Designing a minibinder against the UPF0301 protein Mmol_0638

The site on Mmol_0638, a UPF0301 protein from Betaproteobacteria, poses a problem of mixed chemistry. Greasy side chains from its helices and strands lie beside loops carrying prolines, glycines and charges of both signs. A binder has to cover the nonpolar surface without stranding polar groups that were content in water.

The target sequence is: MSLDNINLTGHFLIAMPNLADPYFAKSVTFICTHSEEGAMGIVINRPTDMNYETLFDKINIKLEDTAIANSPVLFGGPVQPERGFVLHEPCGDWDSSIIINDKTALTTSKDILEAVAVGTGPKKLLFSLGYAGWTPNQLEQEIVQNSWLSVQAKDTDTLNKILFETPHEAQFNVAMSLLGFDPAMLSDIAGHA

The starting design, a 63-residue helical minibinder, is: SEEDEEEELKEIQRMMYEVWVELWDGNEKVAIEIIERLLERLPKYFPPYYKSFKKLLEKLKKQ

Folding the sequences together gives this model.
């Protein structure tokens, strides 16, 4: 069976305990694109202590939507860490978007942040600085080496709940539960090798 | 100490965020100054980010 034809777009990657890179330990990454050219994802459980109220205040934009004011800015990965990436639902019509599925998109243009601030943007969003990137064949090789478990939510409602309604500290355990694993089993698997 | 290390990690995270803020406003000179200080700290605490910020610094200085 060849992994060359797999497409993990819209899947979660769960870092295995034996992953050598400490930055990704216990991380959950949502794959936004996966093709022969490589992959791009957002680490969703790496919040900062900066929230959207502070984000918009520092760029002198009044945030009128108080429901999202306490949402944290995320570190989505080390590629282009100076740029903002907005994972959101619904897809909408933004200047620079990647459509992930029929409800979910990743937008990099400033227009979405400006719309969110005045209440005309998507109500469900994650703002990330940077992204996680894989060169061609790299993600496939890392999966063969058991660095990641991949899992897809059963439907878009479940995906939505994990992305936008699940506390970041719980996302690892919730993603593991999609596979039928108790989180404690992951530690046992590494210890019994 | 562990408390000093935790505060250093938070300070580095805030500096990375401030680079985004300054570039949003078009303040490339300020962003350059922040990046230069970041590059001294990133190898120990955020190794994957070092190459990305080094590349960004080089790009901004060539303008």
């Amino acid at each position: 069976m060849s992994l060359d034809n797999i497409n993990l777009t819209g899947h979660f990657l769960i870092a295995m305990p034996n992953l050598a890179d400490p930055y990704f330990a216990k991380s959950v990454t949502f794959i936004c694109t996966h093709s022969e050219e490589g992959a791009m994802g957002i680490v969703i459980n790496r919040p900062t202590d900066m929230n959207y109220e502070t984000l918009f205040d520092k760029i002198n934009i009044k945030l009128e939507d108080t429901a999202i004011a306490n949402s944290p800015v995320l570190f989505g990965g080390p590629v282009q860490p100076e740029r903002g990436f907005v994972l959101h639902e619904p897809c909408g019509d933004w200047d620079s978007s990647i459509i992930i599925n029929d409800k979910t998109a990743l937008t990099t243009s400033k227009d979405i942040l400006e719309a969110v601030a005045v209440g005309t943007g998507p109500k469900k969003l994650l703002f990330s600085l940077g992204y996680a990137g894989w060169t061609p064949n790299q993600l496939e090789q890392e999966i063969v080496q058991n660095s990641w478990l991949s899992v897809q939510a059963k439907d878009t409602d479940t995906l939505n709940k994990i992305l936008f309604e699940t506390p970041h500290e719980a996302q690892f355990n919730v993603a593991m539960s999609l596979l039928g694993f108790d989180p404690a089993m992951l530690s046992d698997i590494a210890g019994h090798a | 100490s562990e408390e000093d290390e935790e505060e250093e990690l938070k300070e580095i995270q805030r500096m990375m965020y401030e680079v985004w803020v300054e570039l949003w406003d078009g303040n490339e000179k300020v962003a350059i100054e922040i990046i230069e200080r970041l590059l001294e700290r990133l190898p120990k605490y955020f190794p994957p980010y070092y190459k990305s910020f080094k590349k960004l610094l080089e790009k901004l200085k060539k303008q």

Every structure and binding effect here is a computed prediction, and none is an experimental measurement. Each mutant makes one edit to the reference, meaning the best design so far, which to begin with is the starting design.

Does the Q13E mutant gain or lose affinity for the target compared with the reference? It is predicted to gain affinity. The binder's Gln13, in helix 1, rests against the target's Phe75. Glutamate keeps that contact and adds a salt bridge to the target's Arg46. The two side chains are nearly the same shape, so the likely benefit is a negative charge placed near a positive one. Q13E becomes part of the reference.

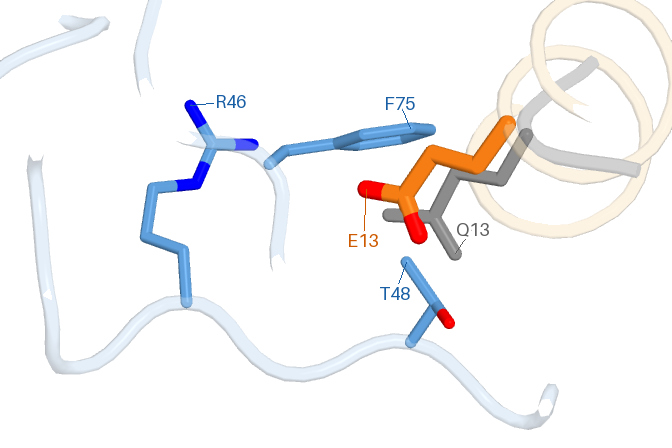
Q13E near the target's Arg46, Thr48 and Phe75, with the old side chain in gray, the new one in orange and target residues in blue. Only one of the repeated predictions is pictured each time, with dashes for its possible hydrogen bonds; the text follows the consensus of the predictions, so the two can differ.

Does Y17R weaken or strengthen the binder's association with the target? It weakens the predicted association greatly. In the reference, Tyr17 of helix 1 lies against the target's Met50, Leu55, Val73 and Leu129 and hydrogen bonds to the backbone of Leu55. With arginine, no reliable bound structure emerges. A flexible, charged side chain is probably a poor substitute for a ring among these nonpolar neighbors, and Tyr17 stays.

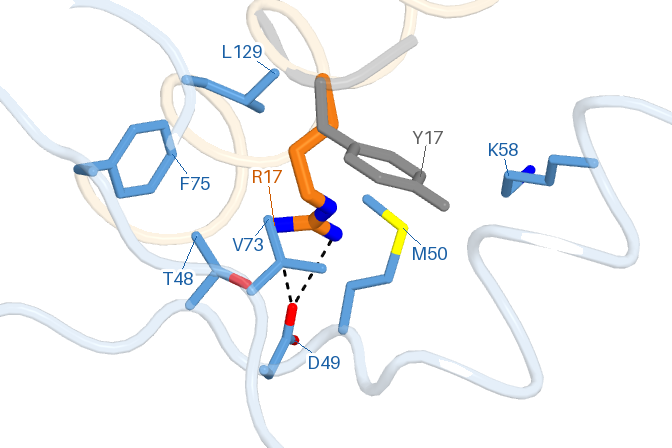
Y17R with the target's Met50, Lys58, Val73 and Leu129 among the residues around it.

Does L56H make the binder bind better? No, predicted binding is much worse. The binder's Leu56, in helix 3, touches the target's Glu82. Histidine keeps the contact and adds a hydrogen bond to it. Elsewhere, the binder's Tyr17 and Trp24 pick up contacts with the target's Lys58 and Lys110, respectively, while its Glu13 loses the salt bridge to the target's Arg46. These mixed changes do not clearly explain so large a drop. The edit is discarded.

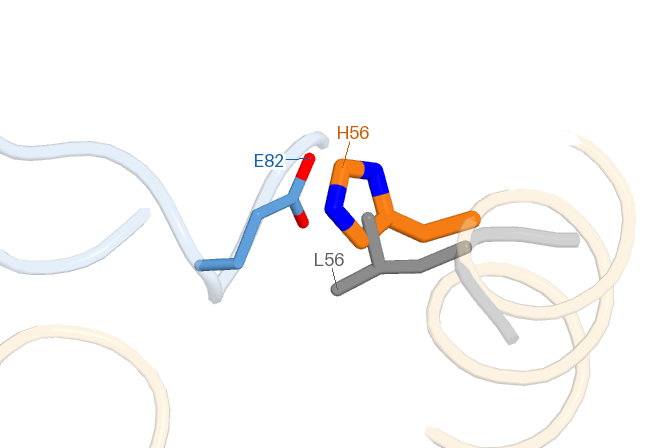
L56H beside the target's Glu82.

Is affinity gained or lost with L56R? Neither, as the computed affinity is about the same. Arginine touches the target's Glu82, as leucine does, and also forms a salt bridge with it. The changes elsewhere match those seen with histidine, so the lost Glu13 salt bridge cannot by itself account for that mutant's result. Perhaps a flexible aliphatic stem can stand in for leucine where a rigid ring cannot. The reference keeps Leu56.

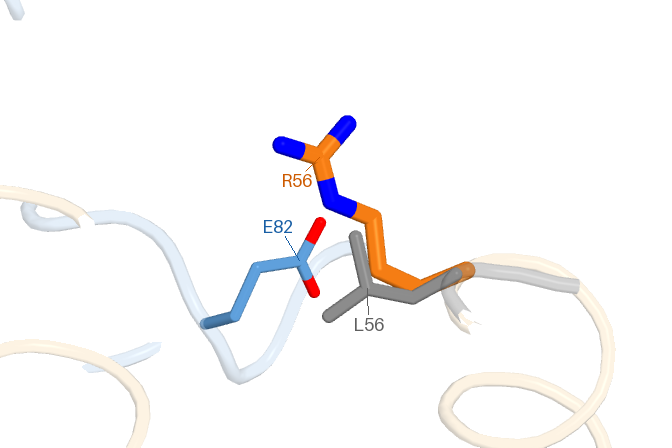
L56R beside the target's Glu82.

Is the association weaker or stronger with S52T? It is far weaker in the prediction. The binder's Ser52, in helix 3, hydrogen bonds to the backbone of the target's Pro78 and sits against Pro81. Threonine keeps both interactions and adds packing on Pro78, while the binder's Lys10 gains a salt bridge to the target's Asp49 and its Tyr17 reaches the target's Lys58. The contacts give no reason for the loss. The extra methyl group may crowd the loop or suit the helix poorly, and serine is retained.

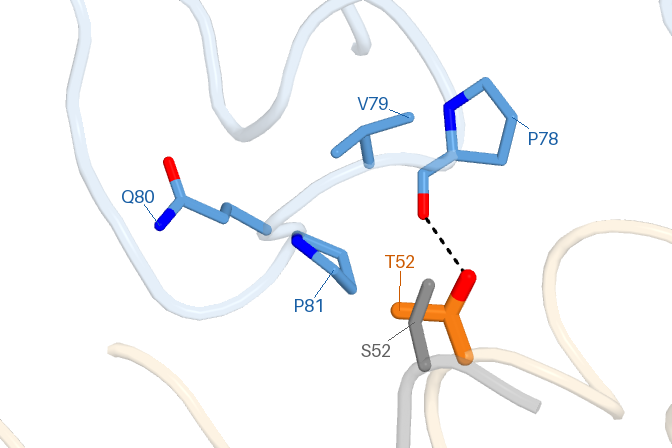
S52T against the target's loop from Pro78 to Pro81.

Does S52V improve binding? No, it is predicted to bind much worse, and the complex cannot be modelled with confidence. Valine has no hydroxyl to offer the backbone of the target's Pro78. Since threonine has one and also fares badly, a more likely common cause is the branch both carry next to the backbone. This spot appears to suit a small, unbranched residue, so Ser52 remains.

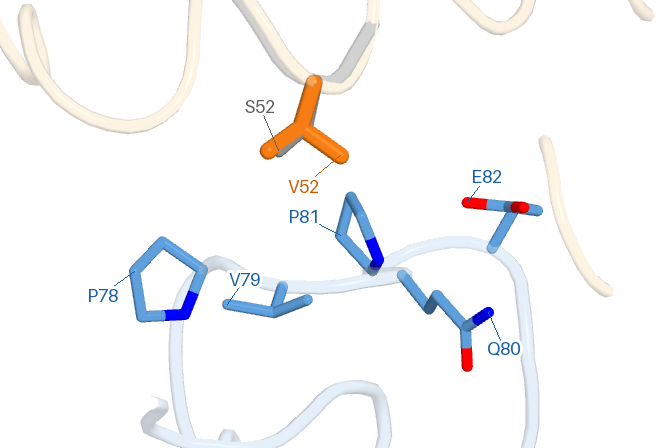
S52V laid onto the earlier design's pose, near the target's Pro78, Pro81 and Glu82.

Does the E13F mutant gain or lose affinity? It loses a great deal of predicted affinity, with no dependable placement on the target. A ring might seem a natural partner for the target's Phe75, but it gives up the salt bridge to Arg46 and brings nonpolar bulk close to that charge. Glutamine and glutamate, both slimmer and polar, appear to fit better. Glu13 is kept.

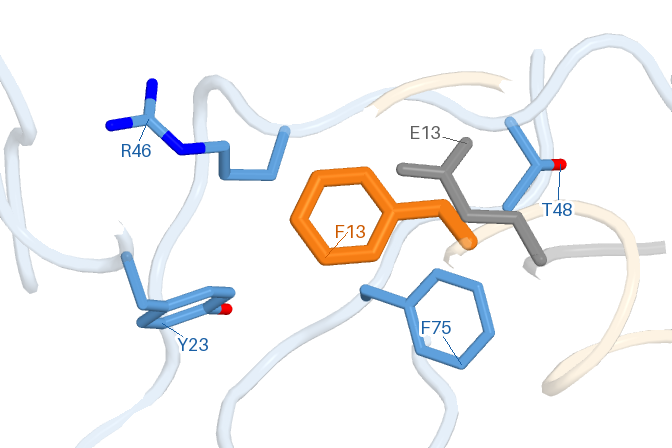
E13F among the target's Tyr23, Arg46, Thr48 and Phe75.

Does E13R weaken or strengthen the association? It sharply weakens the modelled association, and the binding mode becomes uncertain. The edit reverses the charge that pairs with the target's Arg46, so repulsion is a reasonable inference. Across the residues tried at binder position 13, the predictions put negative first and neutral polar next, with aromatic and positive well behind. The reference is unchanged.

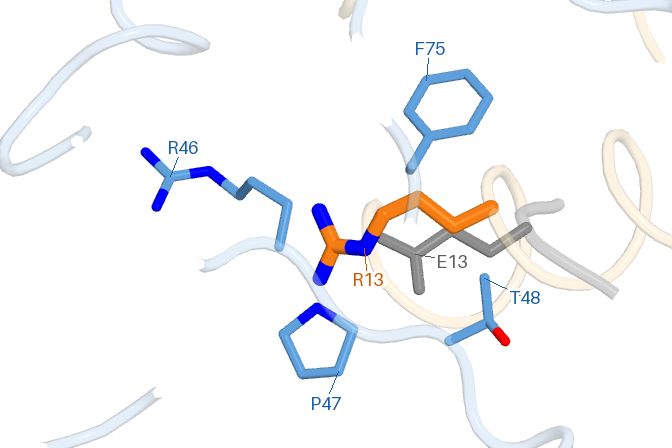
E13R near the target's Arg46, Pro47, Thr48 and Phe75.

Does Y49N help the binder bind? No, computed binding falls steeply. The binder's Tyr49, in helix 3, lies against the target's Tyr23, Gly77, Pro78 and Pro81, with hydrogen bonds to Tyr23 and the backbone of Gly77. The asparagine mutant yields no trustworthy complex. Asparagine can make hydrogen bonds, but it probably lacks both the reach for these partners and the flat face that packs well on prolines. Tyr49 stays.

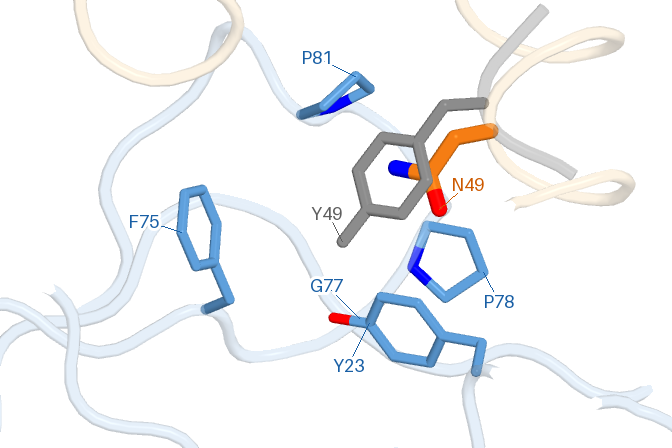
Y49N with the target's Tyr23, Phe75, Gly77, Pro78 and Pro81.

Does V21D raise or lower affinity compared with the reference? It lowers the predicted affinity by a wide margin. The binder's Val21, in helix 1, leans on the target's Lys58. Aspartate could in principle pair with that lysine, yet no convincing bound arrangement is found. Lysine has a long hydrocarbon stem, and the contact may rely on that nonpolar part. Aspartate also tends to destabilize the middle of a helix. The edit is dropped.

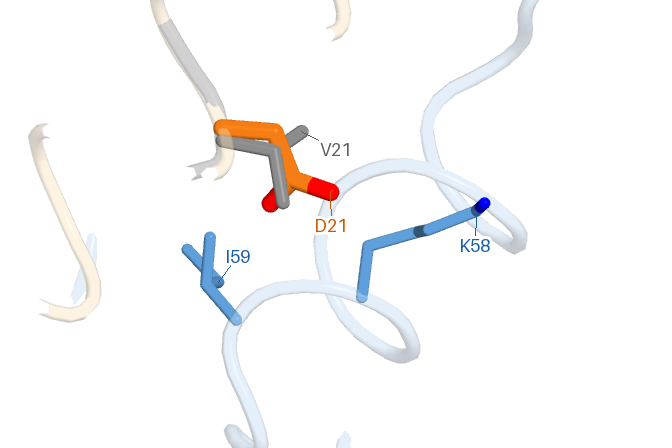
V21D laid onto the earlier design's pose, beside the target's Lys58 and Ile59.

Does W20L loosen or tighten the association? It is predicted to loosen it severely. The binder's Trp20, in helix 1, sits among the target's Leu55, Ile59, Phe127 and Leu129 and also touches Glu82 and Arg83. With leucine, the binder has no well-defined position on the target. Being hydrophobic is apparently not enough here, perhaps because leucine is too small or the wrong shape for the space. It is not carried forward.

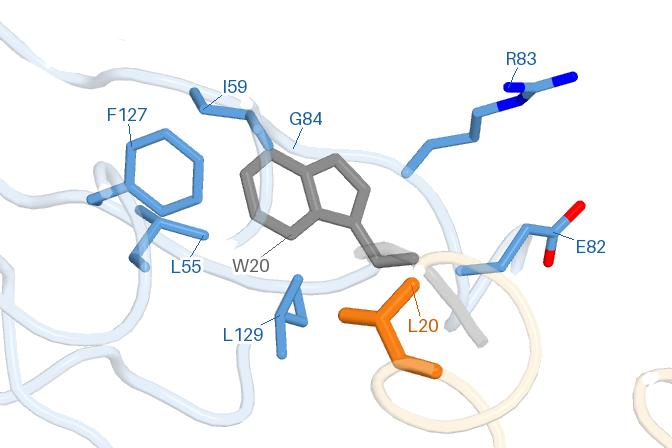
W20L surrounded by the target's Leu55, Ile59, Glu82, Arg83, Phe127 and Leu129.

Does F53E make binding better? No, the prediction is for much worse binding, without a credible structure for the complex. The binder's Phe53, in helix 3, packs against the target's Pro81, a favorable pairing of an aromatic face with a proline ring. Glutamate removes that face and puts a charge in its place, which may also disturb the binder's own packing. Phe53 is retained.

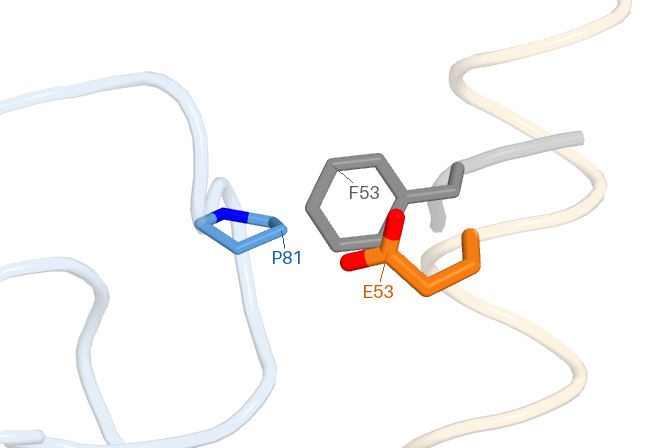
F53E next to the target's Pro81.

Does the W20F mutant gain or lose affinity? It gains affinity in the prediction. Phenylalanine touches the same target residues as tryptophan: Leu55, Ile59, Glu82, Arg83, Phe127 and Leu129. The binder's Trp24 gains a hydrogen bond to the backbone of the target's Ile59, although its Glu13 loses the salt bridge to the target's Arg46. Taken with the leucine result, this suggests that the pocket prefers an aromatic ring and that the smaller ring fits more comfortably. W20F joins Q13E in the reference.

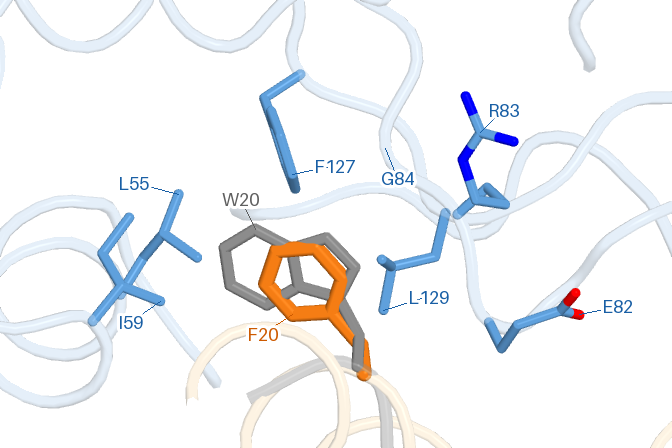
W20F surrounded by the target's Leu55, Ile59, Glu82, Arg83, Phe127 and Leu129.

Does F53Y weaken or strengthen the association? It does neither, leaving predicted binding about level. Tyrosine packs on the target's Pro81 just as phenylalanine does, and the binder's Tyr17 picks up a contact with the target's Lys58. The added hydroxyl finds no partner on the target. Set beside the glutamate mutant, this points to the ring as the useful feature. The reference keeps Phe53.

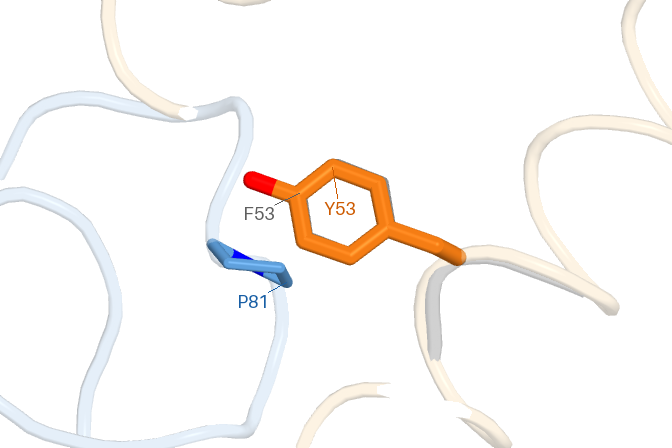
F53Y next to the target's Pro81.

Does V21I make the binder bind better? Yes, predicted binding goes up. Isoleucine keeps valine's contact with the target's Lys58 and, being one carbon longer, also reaches Met50. The gain plausibly comes from covering more nonpolar surface, which fits the poor result with aspartate at this position. V21I is carried forward alongside Q13E and W20F.

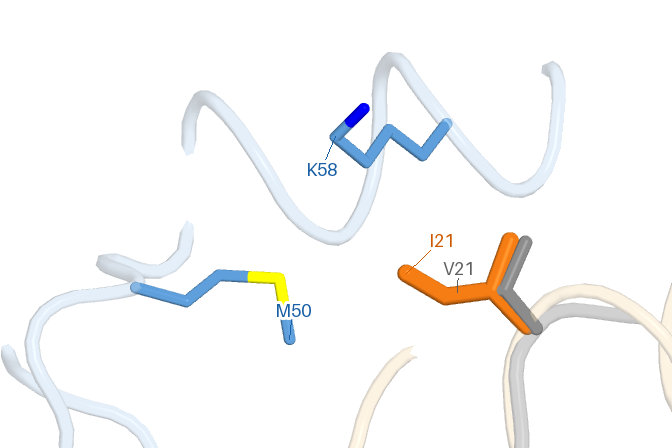
V21I with the target's Met50 and Lys58.

Is affinity gained or lost with P48G? Neither, since the modelled affinity is essentially conserved. The binder's Pro48, in helix 3, packs on the target's Pro78, whereas glycine only grazes the target's Asp21 and Pro78. The binder's Tyr49 also loses its hydrogen bond to the target's Tyr23. Neither that bond nor the proline contact seems essential, but the edit brings no advantage and Pro48 stays.

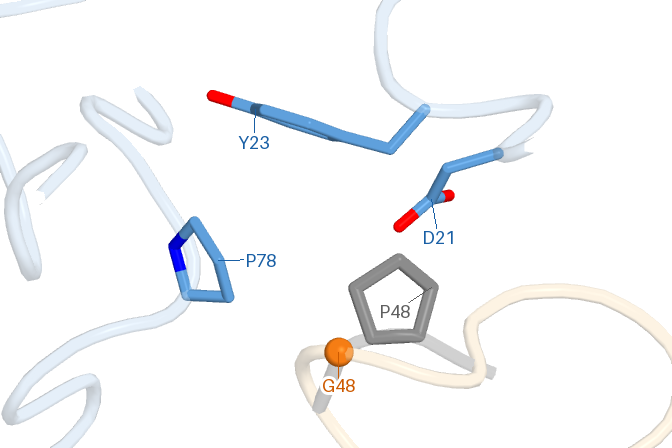
P48G near the target's Asp21, Tyr23 and Pro78.

Does D25N weaken or strengthen the association? It makes little difference to the predicted association. The binder's Asp25, in helix 1, only brushes the target's Lys58, Ile59 and Asn60. Asparagine, whose amide can donate hydrogen bonds, forms them with the backbone of Lys58 and with Asn60. Such bonds may do little more than replace those made with water. The reference keeps Asp25.

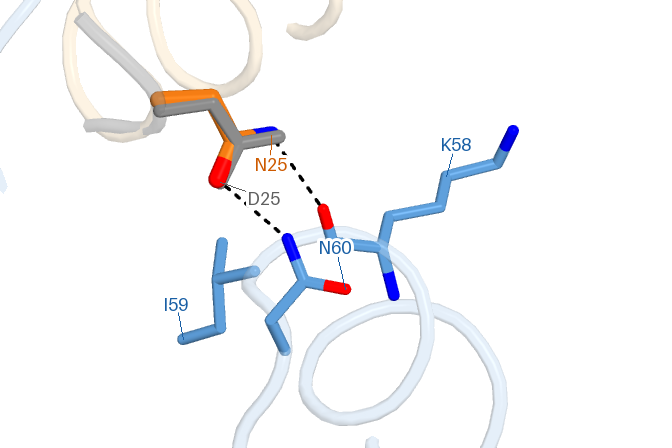
D25N near the target's Lys58, Ile59 and Asn60.

Does R14Q improve binding? No, computed binding stays about the same. The binder's Arg14, in helix 1, forms a salt bridge with the target's Asp49, and glutamine replaces it with a hydrogen bond. Meanwhile the binder's Tyr49 loses its hydrogen bond to the backbone of the target's Gly77. A neutral polar partner appears sufficient for Asp49, but with nothing gained, Arg14 remains.

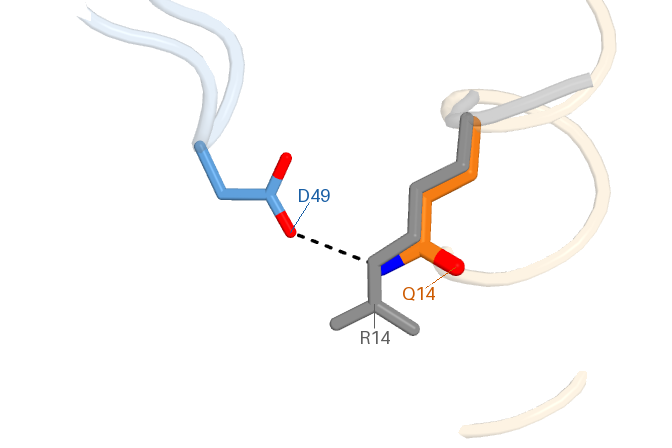
R14Q beside the target's Asp49.

The best design overall carries Q13E, W20F and V21I. It is predicted to bind far better than the starting design, and its interface is modelled with confidence.

Its sequence is: SEEDEEEELKEIERMMYEVFIELWDGNEKVAIEIIERLLERLPKYFPPYYKSFKKLLEKLKKQ

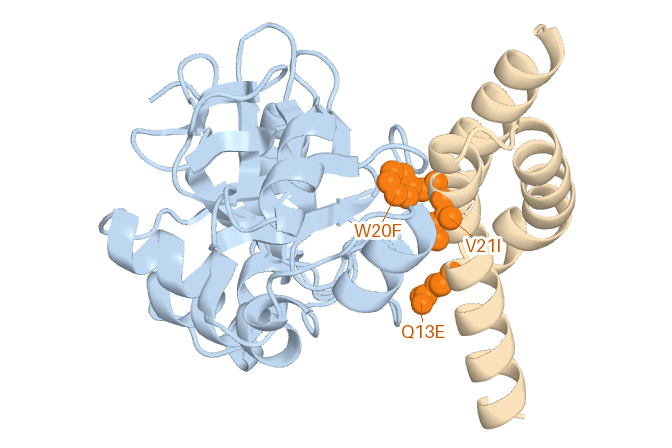
The whole final complex, with the target in pale blue, the binder in pale orange and the side chains that differ from the start as orange spheres.

In this complex the binder's Glu13 again forms its salt bridge with the target's Arg46. The binder's Tyr17 has different contacts from before, lying against the target's Thr48 and Met50 and hydrogen bonding to Asp49, so its exact placement deserves some caution. The binder's Met16, Leu23, Trp24 and Phe46 also touch the target, but they are never edited and their preferences remain open.

On helix 1, the predictions favor phenylalanine at binder position 20, against the target's Leu55, Phe127 and Leu129, and isoleucine at 21, against the target's Met50 and Lys58. They also favor keeping tyrosine at 17 and placing glutamate at 13, opposite the target's Arg46. On helix 3, which meets the target's loop from Gly77 to Glu82, they favor tyrosine at 49, a small serine at 52 and an aromatic ring at 53. Binder positions 14, 25 and 48 tolerate the substitutions tried, and 56 accepts leucine or arginine.

The predictions argue against arginine at 17, aspartate at 21 and glutamate at 53, all of which put charge where a side chain packs. They also disfavor giving up the ring at 20 or 49, arginine or phenylalanine at 13, threonine or valine at 52, and histidine at 56. Above all, they favor well-fitted rings and nonpolar packing with a matching charge beside the target's Arg46, while an extra hydrogen bond is no guarantee of a better design.